The binder covers a largely nonpolar patch on a DUF3024 domain-containing protein from Pseudomonadota, made up of an exposed strand edge, the neighbouring helix and nearby loops.

Target sequence: MSNRQVARHTKTKKVSRANYHVSDAANPHPNEFDLRRITRMLALRVRYRYVEPEVQAVAGGYRIVSPCCSRNIDVSGGTIDIARLEYAHPEGLWRLYHKDHGQDVWKMYALSPLLHMLISQLNEDPLRVFWQ

Starting minibinder, 67 residues: MDRVLVIFKNREDAERIARRLRERAGGRARIEPVYVRSSSGEYYAVPVEADEEIFAILLRLLREVLQ

In silico complex, binder last:
Amino acid sequence: MSNRQVARHTKTKKVSRANYHVSDAANPHPNEFDLRRITRMLALRVRYRYVEPEVQAVAGGYRIVSPCCSRNIDVSGGTIDIARLEYAHPEGLWRLYHKDHGQDVWKMYALSPLLHMLISQLNEDPLRVFWQ
Amino acid sequence: MDRVLVIFKNREDAERIARRLRERAGGRARIEPVYVRSSSGEYYAVPVEADEEIFAILLRLLREVLQ
Repeated sequence: MSNRQVARHTKTKKVSRANYHVSDAANPHPNEFDLRRITRMLALRVRYRYVEPEVQAVAGGYRIVSPCCSRNIDVSGGTIDIARLEYAHPEGLWRLYHKDHGQDVWKMYALSPLLHMLISQLNEDPLRVFWQ
Repeated sequence: MDRVLVIFKNREDAERIARRLRERAGGRARIEPVYVRSSSGEYYAVPVEADEEIFAILLRLLREVLQ
């Protein structure tokens, strides 16, 4: 039985690599509980309250975007990448990335075994690299 | 070589990682925890200038220390 046992999303049956040696234990992320938990933790931020971030489940973790404008962005228009969180399954670590909009690439910002510590970094944004 | 922060809640973990990384990465880099107090709380950050080799060492150390 391939990936079709669930029969809910039938895209490609292979991931990008033709590697049969995948981890026996599924990466526990993304999941619905932690998606809601991250959303709740973002709501604790003191700064950037005018932003309405959305947490999206993605492979290996979560993507945080603004579907609504910050001050100067068309509300009907685009999505701004705020941050990306990935769980490094083999190491048991969270990785926090910020978007370098000048180079249009994700850059690793921080690592921690504690998700809430990384969310605190995101909420505080001491180097002003996440919220625009 | 990029700069990456390793974030801990307590000093002991941060100091342990910084010490072990210095030992395994040749011991010459100044890798010191930085205490940060902010409106959102207190934490310890270990700034690491990481090339591919140092990053691999860091990940292995984190796995060993944190289990």

The binder's first strand pairs with the backbone of target Tyr109 and Leu111, while its second helix lies against target Met108 and Leu93. All structures and outcomes here are predictions, untested by experiment. Each variant carries substitutions in the binder and is compared with the incumbent, the best design so far.

What does Ile7Asn + Leu58Val do? Ile7 makes backbone hydrogen bonds to target Leu111 and Ser112 and rests on Met117 and Gln121; binder Leu58 grazes target Leu111. The pair is predicted to be severely damaging. No reliable complex emerges, possibly because polar asparagine suits this greasy site poorly.

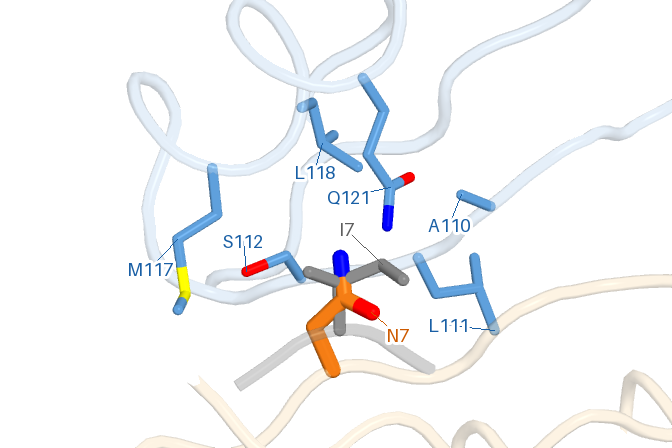
Ile7Asn near target Leu111, Met117 and Gln121, with the old side chain gray, the new one orange and target residues blue. Throughout, dashed lines are the polar contacts of just the one model drawn; the discussion ignores those that don't recur across predictions.

How does Leu5Met + Ile7Met + Lys9Glu + Phe55Arg fare? On the target, Leu5 touches Tyr109 and Ala110, Ile7 meets the helix, Lys9 brushes Leu114 and Met117, and Phe55 covers Met108. Computed binding drops sharply. Strand pairing survives, but binder Val4 and Tyr43 stop packing against target Ala110 and Gln121 respectively, suggesting a looser fit.

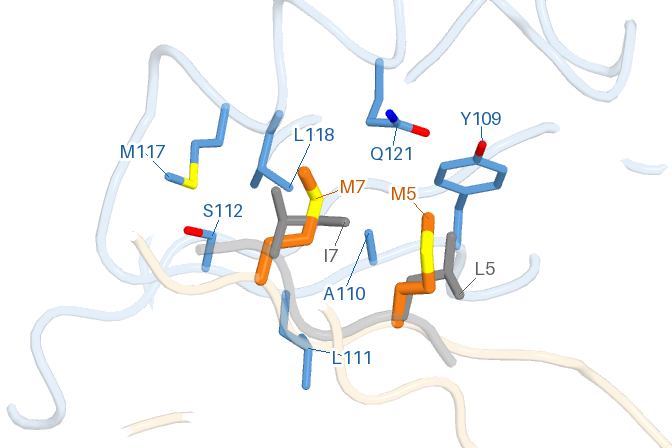
Ile7Met and Leu5Met beside target Tyr109, Leu111 and Met117.

What follows from Val4Ser + Tyr43Met? Val4 lies against target Met108, Ala110 and Leu111; binder Tyr43 touches target Met117 and hydrogen-bonds to Gln121. The predicted effect is negative. Serine bonds to the Met108 backbone but leaves the other two neighbours, and methionine lacks the Gln121 bond; either loss could matter.

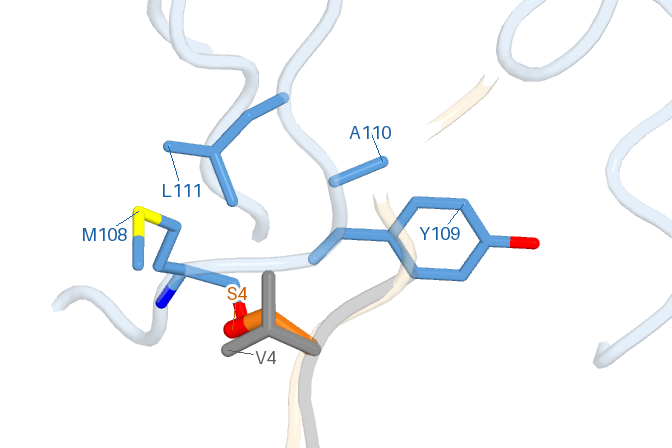
Val4Ser beside target Met108, Ala110 and Leu111.

What about Ile7Asn + Leu58Trp + Leu59Phe + Leu66Met? Ile7 bridges the target's strand and helix, Leu58 and Leu59 skim its Leu111, and Leu66 contacts its Leu93 and Pro113. The set is predicted to weaken binding greatly. Again the binder cannot be placed reliably, making the shared Ile7Asn a suspect.

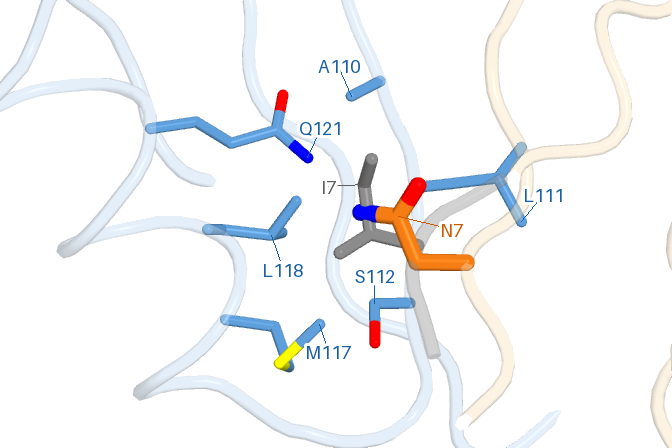
Ile7Asn among target Leu111, Ser112 and Met117.

Does Lys9Pro + Glu12Ala matter? Lys9 just reaches target Leu114 and Met117, while binder Glu12 has no lasting contact. The pair is predicted to be tolerated, and the incumbent stays. Proline sits more snugly against both target residues, without evident benefit.

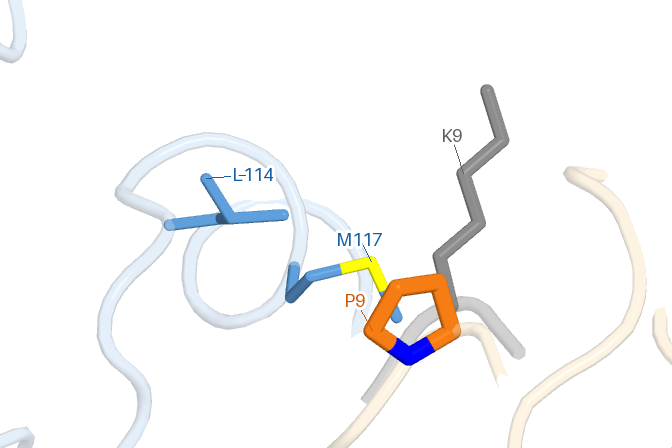
Lys9Pro beside target Leu114 and Met117.

What comes of Leu5Phe + Lys9Pro + Glu42Pro + Arg63His? Leu5 rests on target Tyr109 and Ala110; binder Lys9 and Glu42 graze target Met117, and binder Arg63 grazes target Pro90 and Glu91. Computed binding goes up, and this becomes the incumbent. Phe5 spans target Tyr109 and Leu127, while binder Pro9, His63 and Phe8 settle against target Leu114, Glu91 and Pro113 respectively. Broader packing probably helps, though no single substitution can take credit.

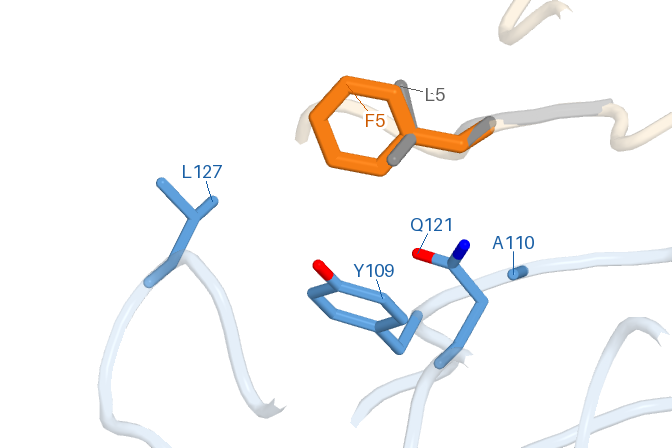
Leu5Phe near target Tyr109 and Leu127.

What does His63Lys do alone? His63 leans on target Glu91. The swap is predicted to be harmless, but is not kept. Lysine preserves the contact, and its positive charge apparently adds little.

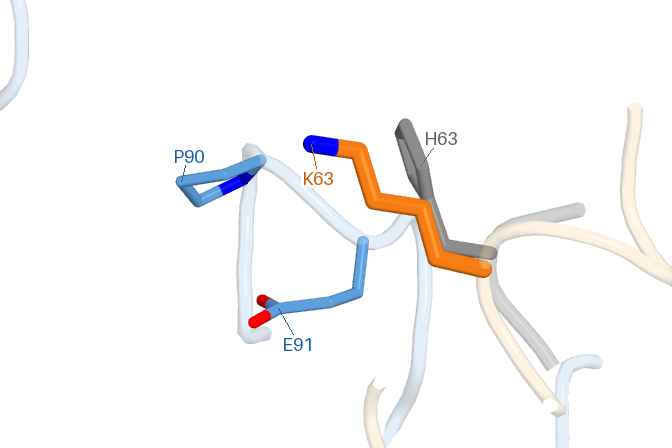
His63Lys beside target Pro90 and Glu91.

How does Pro9His + Tyr43Glu compare? Pro9 covers target Leu114 and Met117, and binder Tyr43 engages target Met117 and Gln121. The pair is predicted to be harmful. Histidine retains proline's partners; glutamate hydrogen-bonds to target Ser120 and Gln121 but no longer packs against the latter. Polar bonds may not repay the loss of a ring.

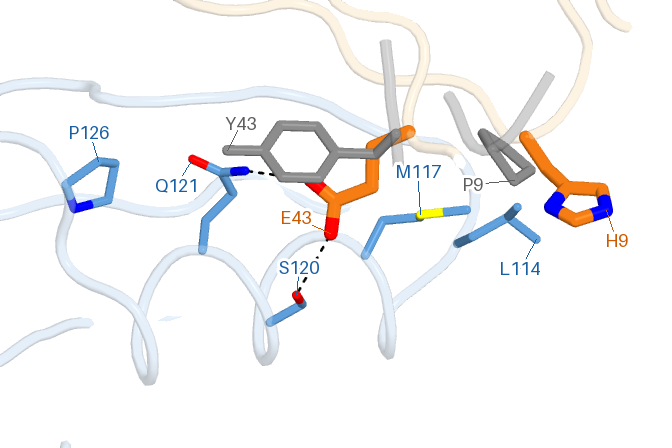
Tyr43Glu and Pro9His near target Leu114, Met117, Ser120 and Gln121.

What happens with Ser38Leu + Leu66Glu? Ser38 touches target Glu124, and binder Leu66 sits on target Leu93 and Pro113. The predicted effect is strongly negative. Leu38 maintains its contact, whereas Glu66 only skims the target near Glu91, plausibly a poor place for an acid.

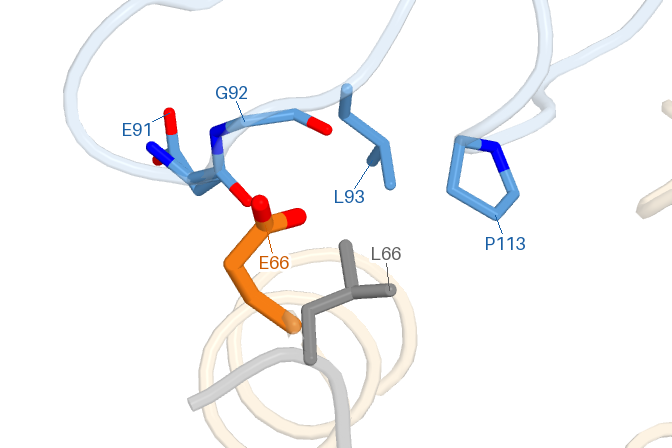
Leu66Glu near target Glu91, Leu93 and Pro113.

And Phe5Ile + Phe8Val + Leu59Asn + Leu66Lys? Phe5 contacts target Tyr109 and Leu127, binder Phe8 and Leu66 share target Pro113, and binder Leu59 brushes target Leu93. Computed binding goes down. Ile5 retains only strand pairing, and Val8 hardly reaches the target. Asn59 meets target Glu91 and binder Lys66 hydrogen-bonds to target Tyr87, seemingly too little to replace the nonpolar packing.

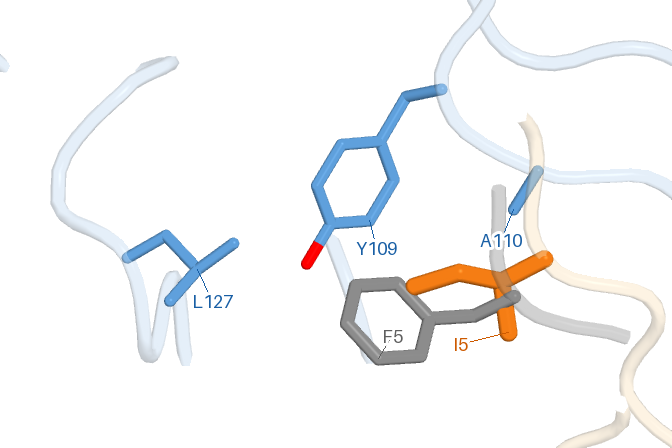
Phe5Ile beside target Tyr109 and Leu127.

Where does Ile7Leu + Pro9Phe + Ser39Thr + Leu66Ile lead? Ile7 and Pro9 share target Met117, binder Ser39 hydrogen-bonds to target Glu124, and binder Leu66 covers target Leu93. The combination is predicted to be very harmful. Hydrogen bonds to target Ser112 and Glu124 disappear, and binder Phe9 trades target Met117 for His116, hinting that exact shape matters here.

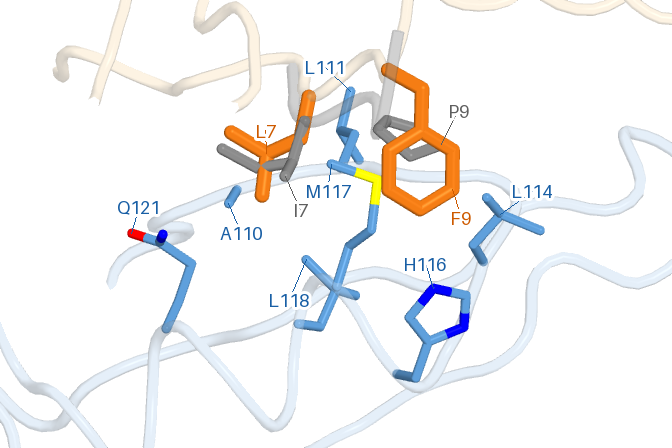
Ile7Leu and Pro9Phe near target Leu114, His116 and Met117.

What is the effect of Val4Met + Leu66Ala? Val4 touches target Met108 and Leu111; binder Leu66 touches target Leu93 and Pro113. Computed binding falls steeply. Methionine keeps valine's partners, but alanine loses leucine's, so the shortened side chain is the likelier cause.

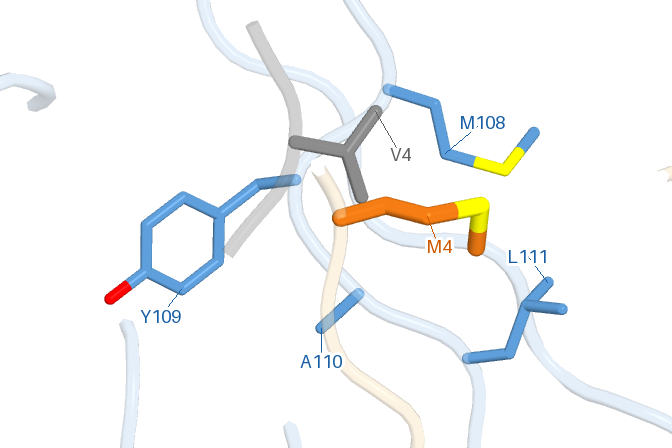
Val4Met beside target Met108 and Leu111.

How about Ala14Gly + Tyr35Ala + Ser38Asp + His63Lys? The first two lack stable target contacts, while Ser38 and His63 meet target Glu124 and Glu91 respectively. The set is predicted to be highly damaging. Asp38 puts like charge beside target Glu124, and packing loosens at binder Phe8, Pro9, Leu58 and Lys63. Repulsion, a less stable fold or both may be responsible.

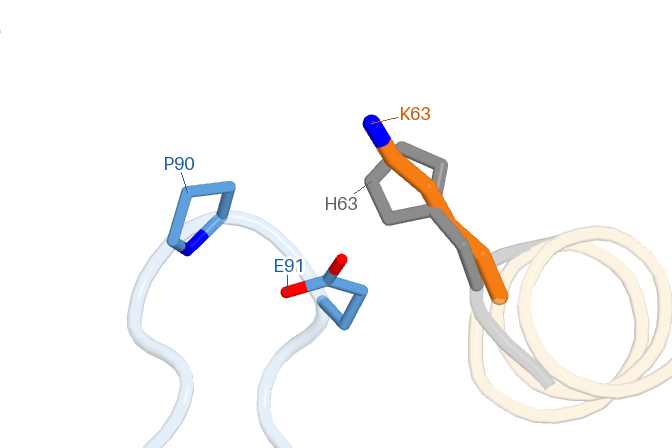
His63Lys near target Pro90 and Glu91.

What does Arg3His + Phe55Asn + Leu59Tyr + Leu66Phe bring? Arg3 and Leu59 touch the target lightly, while Phe55 and Leu66 cover its Met108 and Leu93 respectively. These changes are predicted to weaken binding substantially. Binder Tyr59 reaches target Glu91, but binder positions 55 and 66 lose steady contact, suggesting a displaced helix.

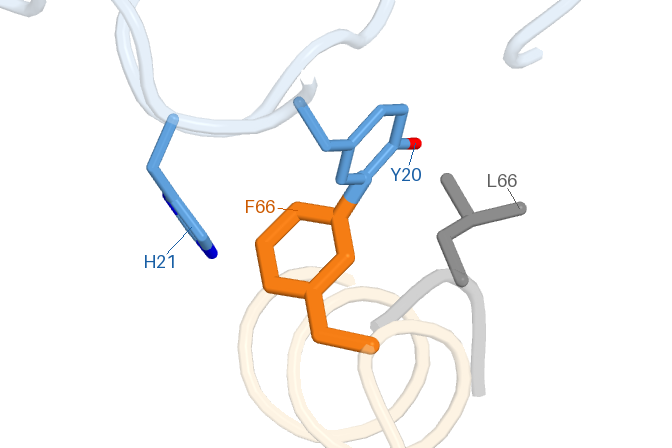
Leu66Phe near target Tyr20 and His21, with the old binder laid onto the new pose.

Does Asp2Met + Glu53Arg change anything? Asp2 grazes target Lys107, and binder Glu53 has no regular partner. The pair is predicted to be advantageous and is carried forward. Met2 brushes target Met108, and binder Leu59 replaces Leu58 against target Leu111. These small shifts do not readily explain the gain.

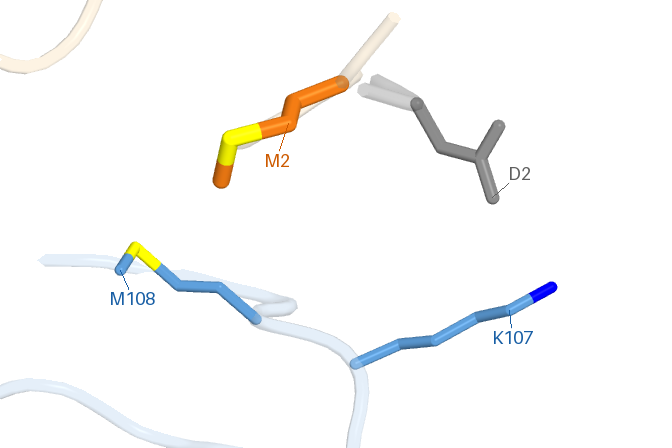
Asp2Met beside target Lys107 and Met108.

How does Phe8Leu + Ser38Thr turn out? Phe8 lies on target Pro113, while binder Ser38 has no consistent contact in this incumbent. Computed binding is essentially unchanged, so neither is adopted. Leucine seems an adequate stand-in for the ring, and threonine touches target Glu124.

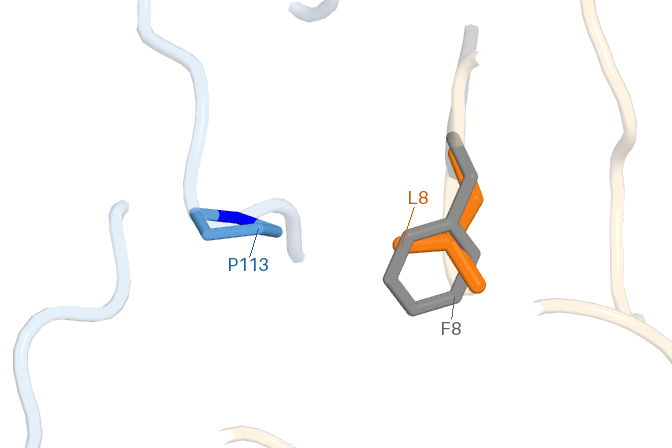
Phe8Leu beside target Pro113.

What results from Arg3Glu + Val6Leu? Arg3 skims target Met108 and Tyr109, and binder Val6 skims target Leu111. The pair is predicted to weaken binding. Glutamate stays peripheral and leucine packs more closely, so the contacts leave the decline unexplained.

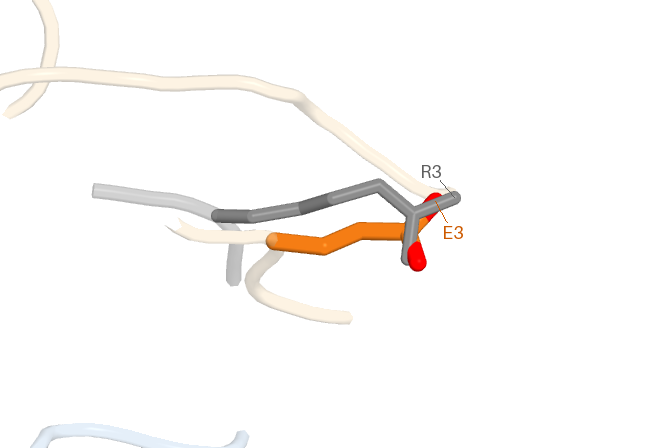
Arg3Glu, with no target residue close enough to draw.

What does Glu64Arg do alone? Glu64, on the binder's second helix, makes no persistent target contact. The substitution is predicted to be helpful and joins the incumbent. Arginine finds no steady partner either, and binder Leu62 loses its packing against target Leu93. The contacts offer no explanation, though overall charge might contribute.

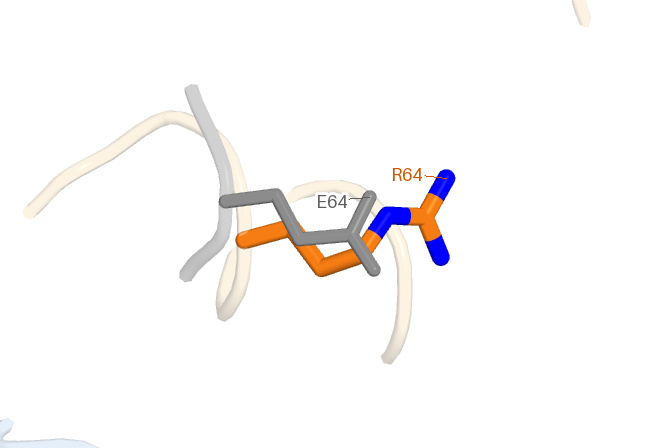
Glu64Arg, with no target residue near enough to show.

How does Phe5Val + Phe8Trp fare? Phe5 rests against target Tyr109 and Leu127, while binder Phe8 now only grazes target Met117. The predicted effect is negative. Tryptophan reaches target Leu93 and Pro113, and binder Arg37 forms a salt bridge with target Glu124. Valine, however, keeps only backbone pairing, and that loss of packing may outweigh the gains.

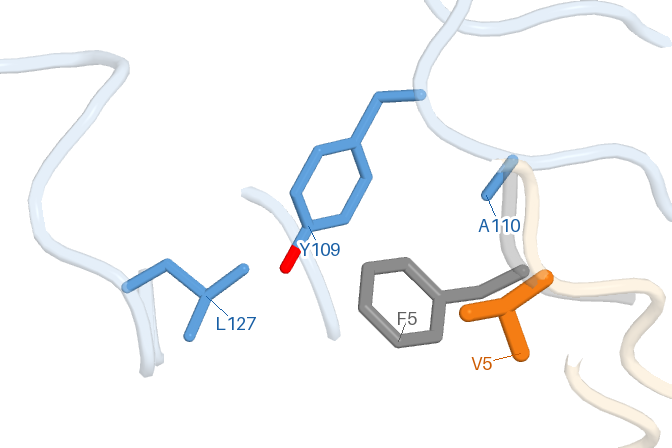
Phe5Val near target Tyr109 and Leu127.

The best design overall carries Asp2Met + Leu5Phe + Lys9Pro + Glu42Pro + Glu53Arg + Arg63His + Glu64Arg. Its interface is modelled with confidence, and its predicted binding is far better than at the start.

Final sequence: MMRVFVIFPNREDAERIARRLRERAGGRARIEPVYVRSSSGPYYAVPVEADERIFAILLRLLHRVLQ

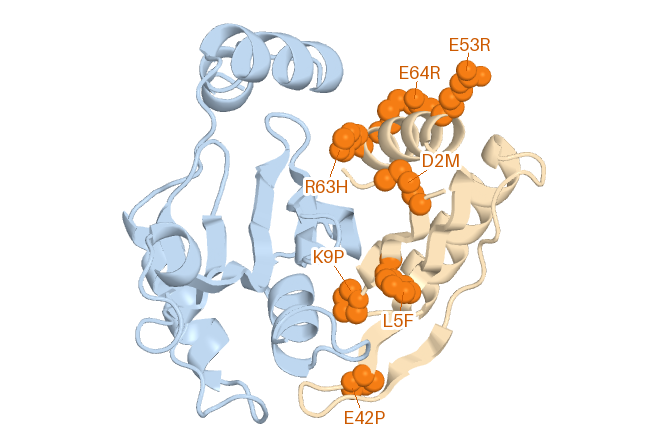
The final complex, with the target pale blue, the binder pale orange and side chains that differ from the start as orange spheres.

The predictions favor a binder strand paired with target Tyr109 and Leu111 and lined with well-fitted nonpolar side chains: Val4 against the target's Met108, aromatic Phe5 against its Tyr109 and Leu127, and Ile7 against its Met117 and Gln121. Around the target helix, they favor Tyr43, which offers both a ring and a hydrogen bond, and small neutral residues at binder positions 38 and 39 beside target Glu124. Binder Phe55 and Leu66 supply hydrophobic cover for target Met108 and Leu93. There is some latitude, with leucine tolerated at binder position 8 and lysine at 63, and arginine is preferred to glutamate at 64, outside the direct contacts.

Because most substitutions come in groups, the cautions are inferences. The predictions disfavor variants that replace binder Ile7 or Leu66, even with similar residues, remove the rings at positions 5, 43 or 55, or place an acid at position 38, next to target Glu124.